Designing a minibinder against a putative response regulator receiver protein from Sphingomonadaceae

Target sequence: MAINKNESAVRRALLVEDDEGVRRSLQLLLHWRGYDVRSYAGAASALTSGDVESADLLIADFNLPDGTGLDVLRSLRNRGWRGRSILITGFHTPAIEADARAQGFDSVLEKPLRQQTLLAAL

Starting binder sequence: ENEFIKFLKKNIDDPESLLKAMKKVVDYLEKNGSDEEKEFAKFVRKYLKKYGHSYKSLKYLFHFFILFFN

Structure prediction before any mutation:
């Protein structure tokens, strides 16, 4: 049934980033690009949210005060979530990228973020 | 470093000056910018109308400028 295709055009992003400046700038960018954004400073607050499973996009920082962005994706996947996922890291190494890819991240981006690089990964 | 970012940085410590500087950048981009820069500027202008009285919001917006121009 194709009835909900227009309703599924509303894109929801889950953003998990502990740095307030980075979190707010990404929220502004995503909002500008039409996303309904739910942002959190930590893994636990993100994962206990009532609407997390409805997100179409996860953007998570590797380093969080209470875990990693890898932990967030793993928890969502274990709940059956199958959305698109982007990891952000200040320590972009081949090992971190390989681990993130193996755990199912679609993209791994290095901080400081470039707008065009992020938009291309969306 | 991007010239708009340099200009905004000179004004970062005074809320009134920062707001005025951002409006000048937005005015310039809406007139002279690429299609993408014009759309960015329109969004920023709406944000400034709603939140431009808040220094904290202006500092968030400054980080958005950095993100956009990096």
């Amino acid at each position: 049934m194709a009835i909900n295709k227009n309703e599924s055009a509303v894109r929801r992003a889950l953003l998990v980033e502990d740095d307030e400046g980075v979190r707010r700038s990404l929220q502004l960018l995503l909002h500008w690009r039409g996303y309904d954004v739910r942002s959190y400073a930590g893994a636990a607050s993100a994962l206990t949210s009532g609407d997390v499973e409805s997100a179409d996009l996860l953007i998570a920082d590797f380093n969080l005060p209470d875990g990693t962005g890898l932990d967030v994706l793993r928890s969502l996947r274990n709940r059956g979530w199958r959305g698109r996922s982007i990891l952000i890291t200040g320590f972009h190494t081949p090992a971190i990228e390989a681990d993130a890819r193996a755990q199912g991240f679609d993209s791994v981006l290095e901080k400081p973020l470039r707008q065009q690089t992020l938009l291309a990964a969306l | 470093e991007n010239e708009f970012i340099k200009f905004l940085k000179k004004n970062i410590d005074d809320p009134e000056s920062l707001l005025k500087a951002m409006k000048k950048v937005v005015d310039y981009l809406e007139k002279n910018g690429s299609d993408e820069e014009k759309e960015f500027a329109k969004f920023v202008r709406k944000y400034l109308k709603k939140y431009g009285h808040s220094y904290k919001s202006l500092k968030y917006l400054f980080h958005f400028f950095i993100l956009f121009f990096n």

All structures and binding outcomes here were computed, not measured.

1. The Glu39Tyr and Phe68Gln variant, set against the starting design, was a weaker predicted binder. Binder Glu39 had only grazed target Trp32, while Phe68 had rested against target Trp32 and Gln115, with a backbone hydrogen bond to the latter. The variant could not be placed reliably. Losing a ring beside the tryptophan may have hurt, but neither replacement was tested alone.

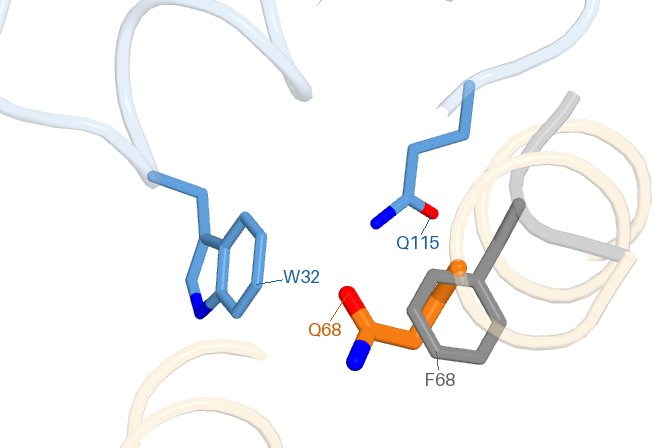
Phe68Gln near target Trp32 and Gln115, with the old side chain gray, the new one orange and target residues blue. Only one of the repeated predictions is pictured each time, with dashes for its possible hydrogen bonds; the discussion ignores those that don't recur across predictions.

2. With Phe64Gly and Phe68Asp, modelled binding seemed weaker than for the starting design. Phe64, on binder helix 4, had covered target Leu28, Leu29 and Trp32. Glycine removed that side chain and aspartate introduced a charge nearby, probably a poor match for so nonpolar a surface. No dependable binding arrangement emerged.

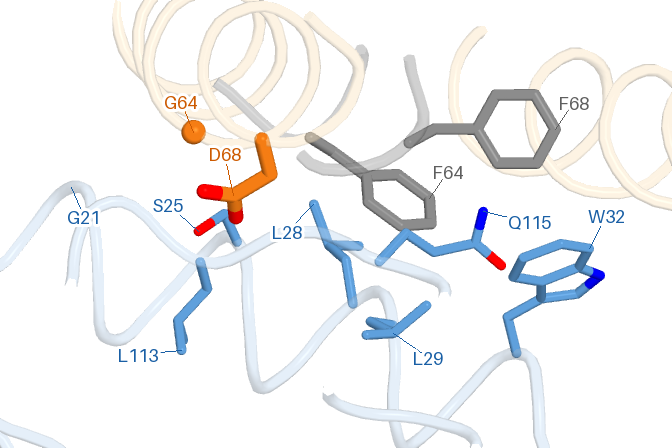
Phe64Gly and Phe68Asp, overlaid on the earlier design's pose, near target Leu28, Leu29, Trp32 and Gln115.

3. Swapped into the starting design, Tyr47Lys and Phe64Leu impaired predicted binding. Tyr47, on binder helix 3, had leaned on target Leu28 alongside Phe64, and the variant's position was uncertain. Leucine kept position 64 hydrophobic, but the accompanying lysine left open whether it could have sufficed.

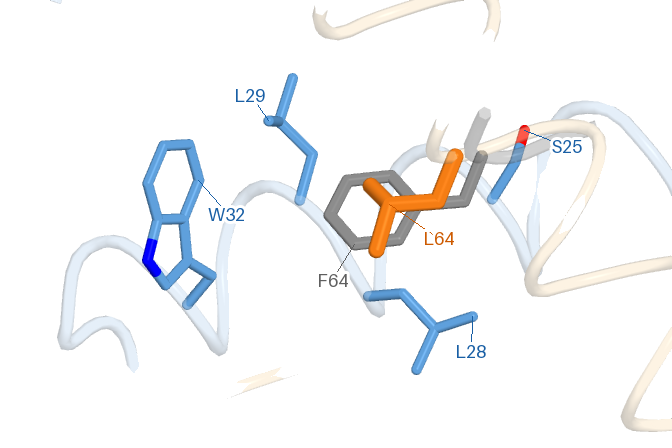
Phe64Leu near target Leu28, Leu29 and Trp32.

4. The Phe43Gln variant was a weaker predicted binder than the starting design. Phe43, on binder helix 3, had nestled against target Leu28, His31 and Trp32. This replacement alone left the complex without a reliable model, suggesting that a polar amide could not stand in for the broad, nonpolar ring.

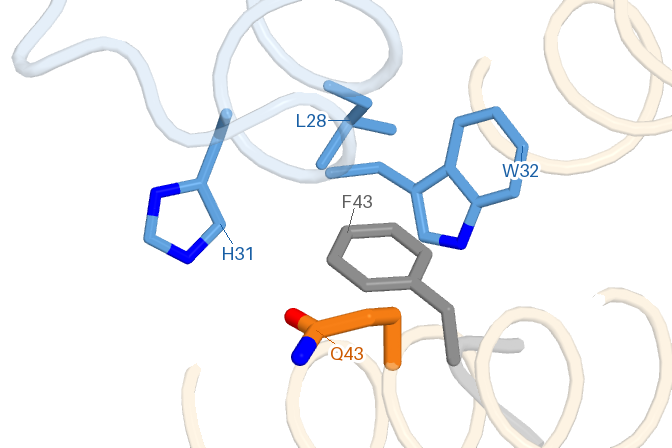
Phe43Gln near target Leu28, His31 and Trp32.

5. The Glu36Leu and Phe40Met variant was predicted to bind far more strongly than the starting design. On binder helix 3, position 36 traded a salt bridge with target Arg33 for nonpolar contact with Trp32, which Met40 touched as Phe40 had. Binder Glu39 took over the bridge, and Asn70 gained a hydrogen bond to the backbone of target Leu113. Binder Lys56 lost its bridge to target Glu20, and Phe68 its backbone bond to Gln115. Better burial of the tryptophan plausibly outweighed those losses, and this became the best design so far.

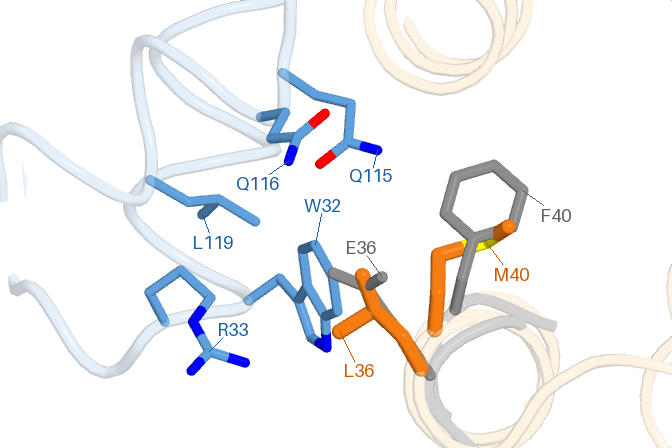
Glu36Leu and Phe40Met near target Trp32, Arg33 and Leu119.

6. Introducing Leu36Met and Tyr60Ile into the best design so far impaired predicted binding. Met36 still touched target Trp32. Tyr60, on binder helix 4, had hydrogen-bonded to target Glu20 and lain against both it and Arg24, whereas isoleucine reached only Arg24. Binder Leu67 shifted from target Ser25 to Gln115, and the Lys56 bridge and Phe68 backbone bond returned, apparently without making up the loss. Both replacements were dropped.

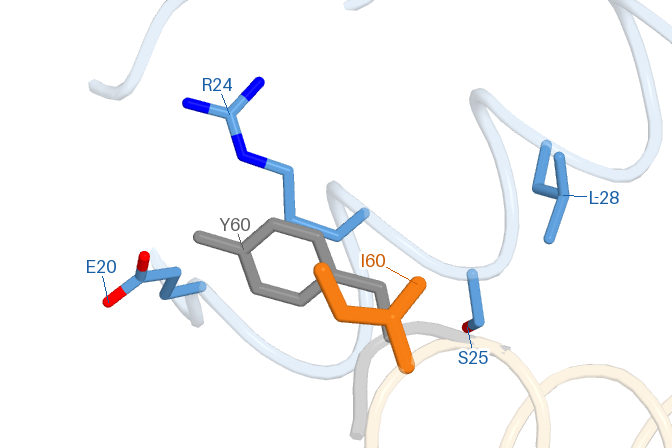
Tyr60Ile near target Glu20 and Arg24.

7. The Met40Ile and Phe68Leu variant, set against the best design so far, was a much weaker predicted binder. Both new side chains still met target Trp32, and Leu68 kept contact with Gln115 and added a backbone bond to it. Binder Asn70 lost its bond to target Leu113. These modest shifts did not readily explain so large a drop.

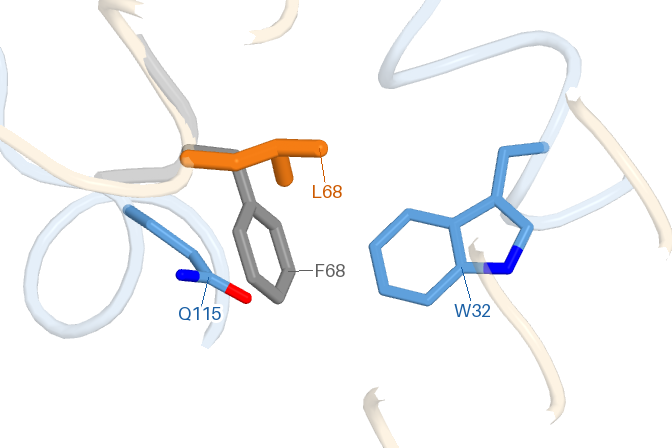
Phe68Leu near target Trp32 and Gln115.

8. With Phe43Leu and Leu61Ile, modelled binding seemed far weaker than for the best design so far, and no trustworthy arrangement was found. Binder Leu61 had only brushed target Leu28, making the lost ring against Leu28, His31 and Trp32 the likelier cause. Hydrophobicity alone may not have been enough at position 43.

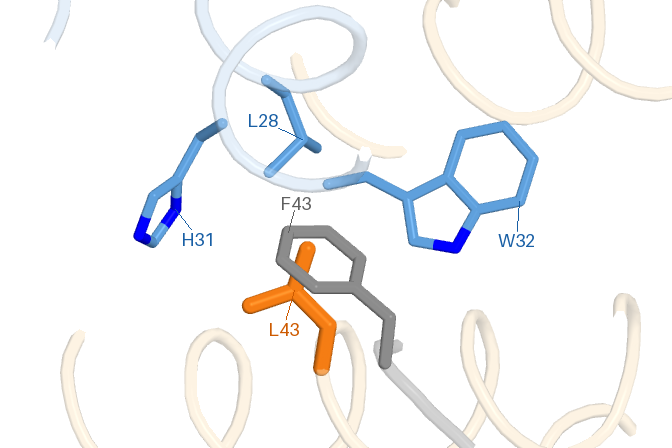
Phe43Leu near target Leu28, His31 and Trp32.

9. Swapped into the best design so far, Glu39Ser boosted predicted binding. The binder gave up its salt bridge with target Arg33, and the serine formed hydrogen bonds with Trp32, including one involving the backbone. Binder Leu36 also reached target Leu119. A small polar side chain may have let helix 3 settle more snugly, and Ser39 was carried forward.

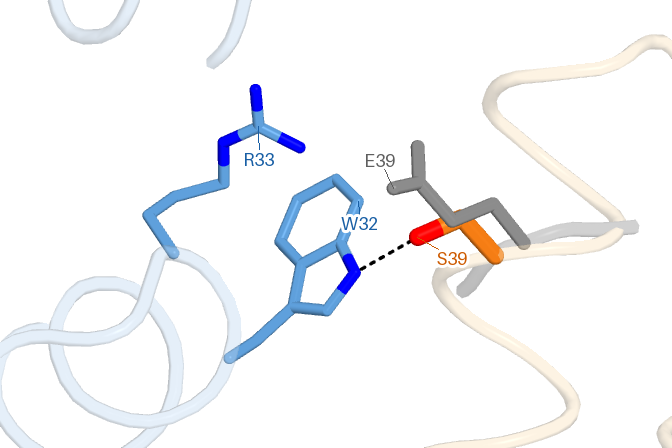
Glu39Ser near target Trp32 and Arg33.

10. The Phe43Ile and Tyr60Phe variant was a far weaker predicted binder than the best design so far and could not be positioned with confidence. It lacked both the ring beside target Leu28, His31 and Trp32 and the hydroxyl available to bond with target Glu20. Either loss could have contributed.

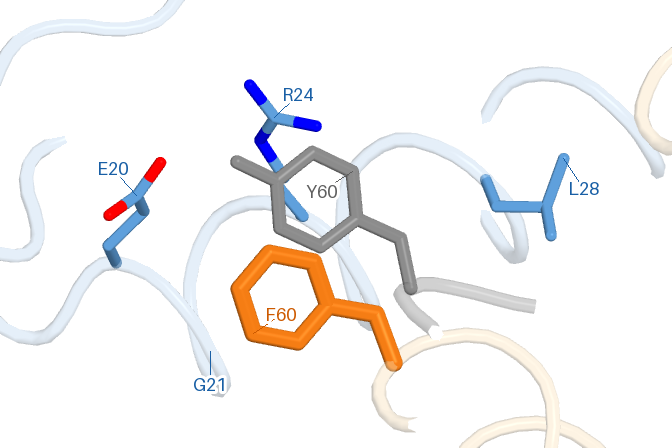
Tyr60Phe near target Glu20 and Arg24.

11. In the model, the Phe43Trp variant seemed to bind about as strongly as the best design so far. The larger ring met the same target residues, Leu28, His31 and Trp32, although binder Ser39 lost its backbone bond to Trp32. The site appeared to accept either aromatic side chain, with no advantage from extra bulk. Phe43 stayed.

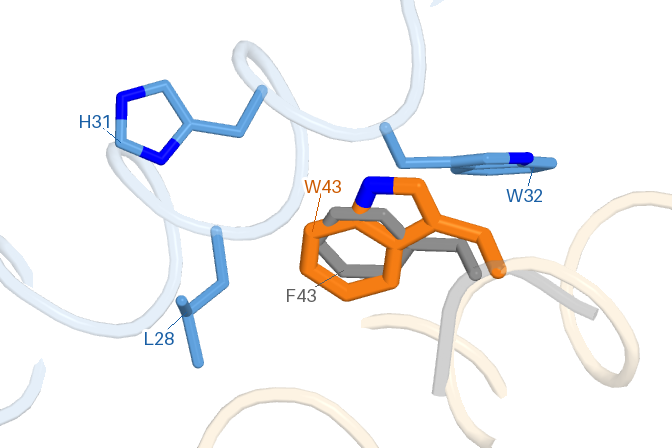
Phe43Trp near target Leu28, His31 and Trp32.

12. Placed in the best design so far, Leu36Glu and Leu61Thr impaired predicted binding. Glu36 restored the salt bridge with target Arg33 and touched Trp32, but lost Leu119. Thr61 remained marginal to target Leu28. Binder Ser39 lost its backbone bond to Trp32, and Leu67 its contact with target Ser25. Nonpolar contact seemed more useful than a charge pair at position 36, though the threonine may also have disturbed the binder.

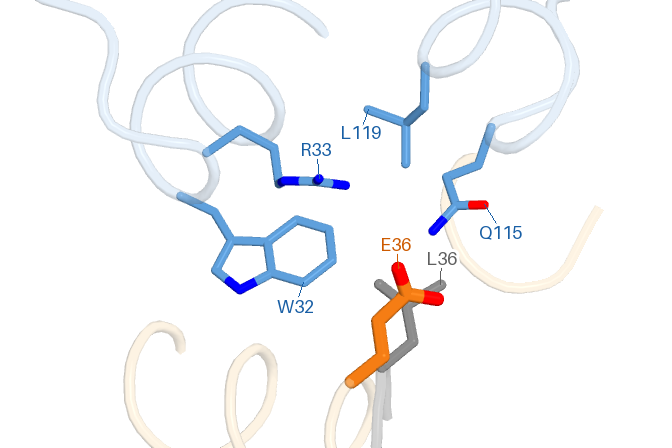
Leu36Glu near target Trp32, Arg33 and Leu119.

13. The Met40Phe variant, set against the best design so far, was a roughly equivalent predicted binder. Both side chains lay against target Trp32, and Met40 was retained. Because this reversal made little difference, the gain in step 5 probably came mainly from Leu36.

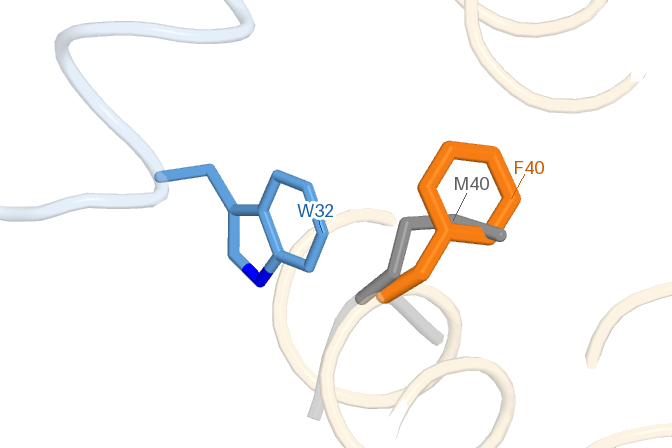
Met40Phe beside target Trp32.

14. The Phe43Val and Lys56Asn variant was expected to bind much less strongly than the best design so far. No reliable complex emerged. Binder Lys56 had by then only skimmed target Glu20, so the more plausible cause was that short, branched valine could not span target Leu28, His31 and Trp32.

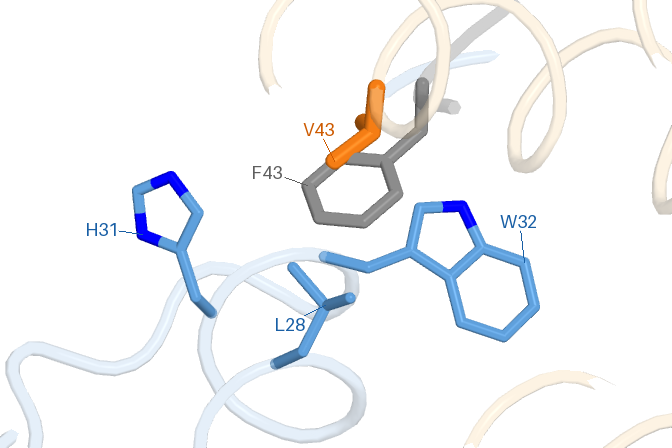
Phe43Val near target Leu28, His31 and Trp32.

15. Swapped into the best design so far, Phe43Glu and Tyr60Pro greatly impaired predicted binding and left the binder's placement uncertain. Glutamate put a charge where a ring had met target Leu28, His31 and Trp32. Proline removed the side chain that had reached target Glu20 and Arg24, and may have distorted binder helix 4.

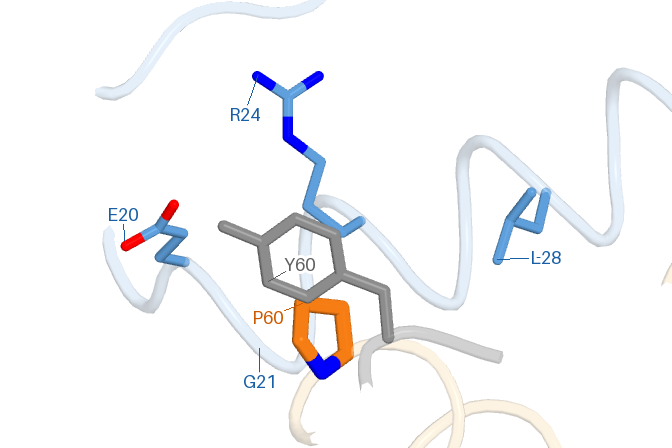
Tyr60Pro near target Glu20 and Arg24.

16. The Lys56Gln and His63Leu variant was a stronger predicted binder than the best design so far. On binder helix 4, Gln56 had no consistent target contact where lysine had grazed Glu20. His63 had brushed target Ser25, whereas Leu63 settled against Gly21. Glycine leaves room on a helix surface that leucine could plausibly fill, although the replacements were not separated. Both were carried forward.

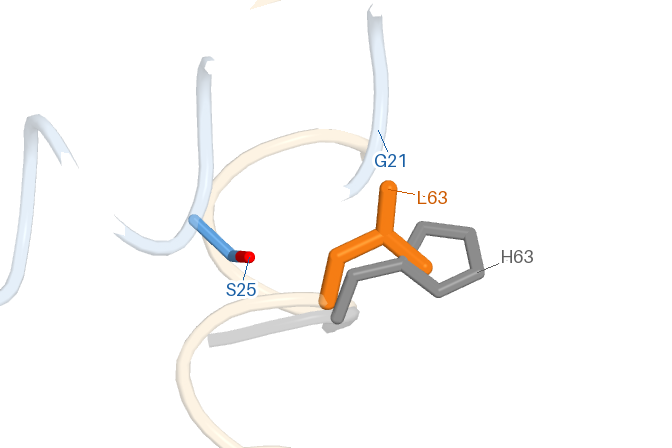
His63Leu near target Gly21 and Ser25.

17. With Phe64Glu and Phe68Leu, modelled binding seemed far weaker than for the best design so far, and the complex could not be modelled reliably. Both binder rings had touched target Trp32, and Phe64 had also covered Leu28 and Leu29. Burying a carboxylate there was probably costly, and Leu68 had already appeared in a much weaker prediction in step 7.

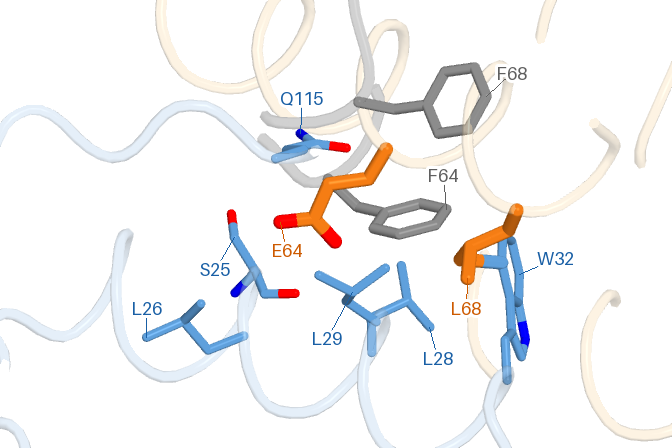
Phe64Glu and Phe68Leu near target Leu28, Leu29, Trp32 and Gln115.

18. Introducing Tyr60Arg into the best design so far impaired predicted binding. Arginine still lay against target Arg24, but brought like charges together and lost the tyrosine's hydrogen bond and contact with Glu20. Together with step 6, this suggested that touching Arg24 alone was insufficient.

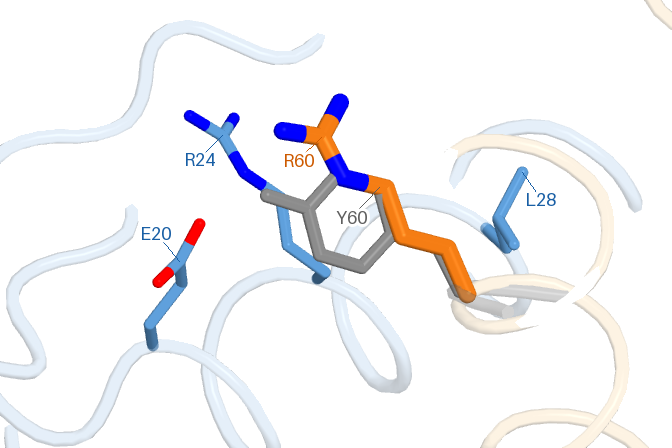
Tyr60Arg near target Glu20 and Arg24.

The best design overall came from step 16 and carried Glu36Leu, Glu39Ser, Phe40Met, Lys56Gln and His63Leu. It had a confidently modelled interface and was predicted to bind far more strongly than the starting design.

Final binder sequence: ENEFIKFLKKNIDDPESLLKAMKKVVDYLEKNGSDLEKSMAKFVRKYLKKYGHSYQSLKYLFLFFILFFN

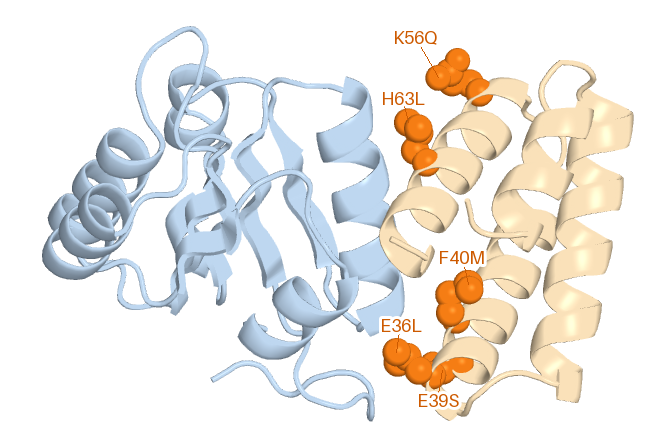
The final complex, with the target pale blue, the binder pale orange and side chains that differ from the start as orange spheres.

The predictions favored covering the target's helical patch of Leu28, Leu29 and Trp32 with large nonpolar side chains from binder helices 3 and 4. Binder position 43 called for an aromatic ring, either phenylalanine or tryptophan, and position 40 accepted methionine or phenylalanine. Every variant lacking Phe64, Phe68 or Tyr47 fared worse, though these were only changed alongside other residues. Binder Leu67, never varied, extended the interface over target Ser25, Leu26, Leu29 and Leu113.

Around that core, the predictions favored binder Leu36 against target Trp32 and Leu119, a small hydrogen-bonding Ser39 beside Trp32, and Tyr60 reaching Glu20 and Arg24. Leu63 over target Gly21 was favored in combination with Gln56. Salt bridges to target Arg33 and Glu20 appeared dispensable. The changes to avoid, on these predictions, were nonaromatic side chains at binder position 43, smaller or charged ones at 64 and 68, and a positive charge at 60 beside target Arg24.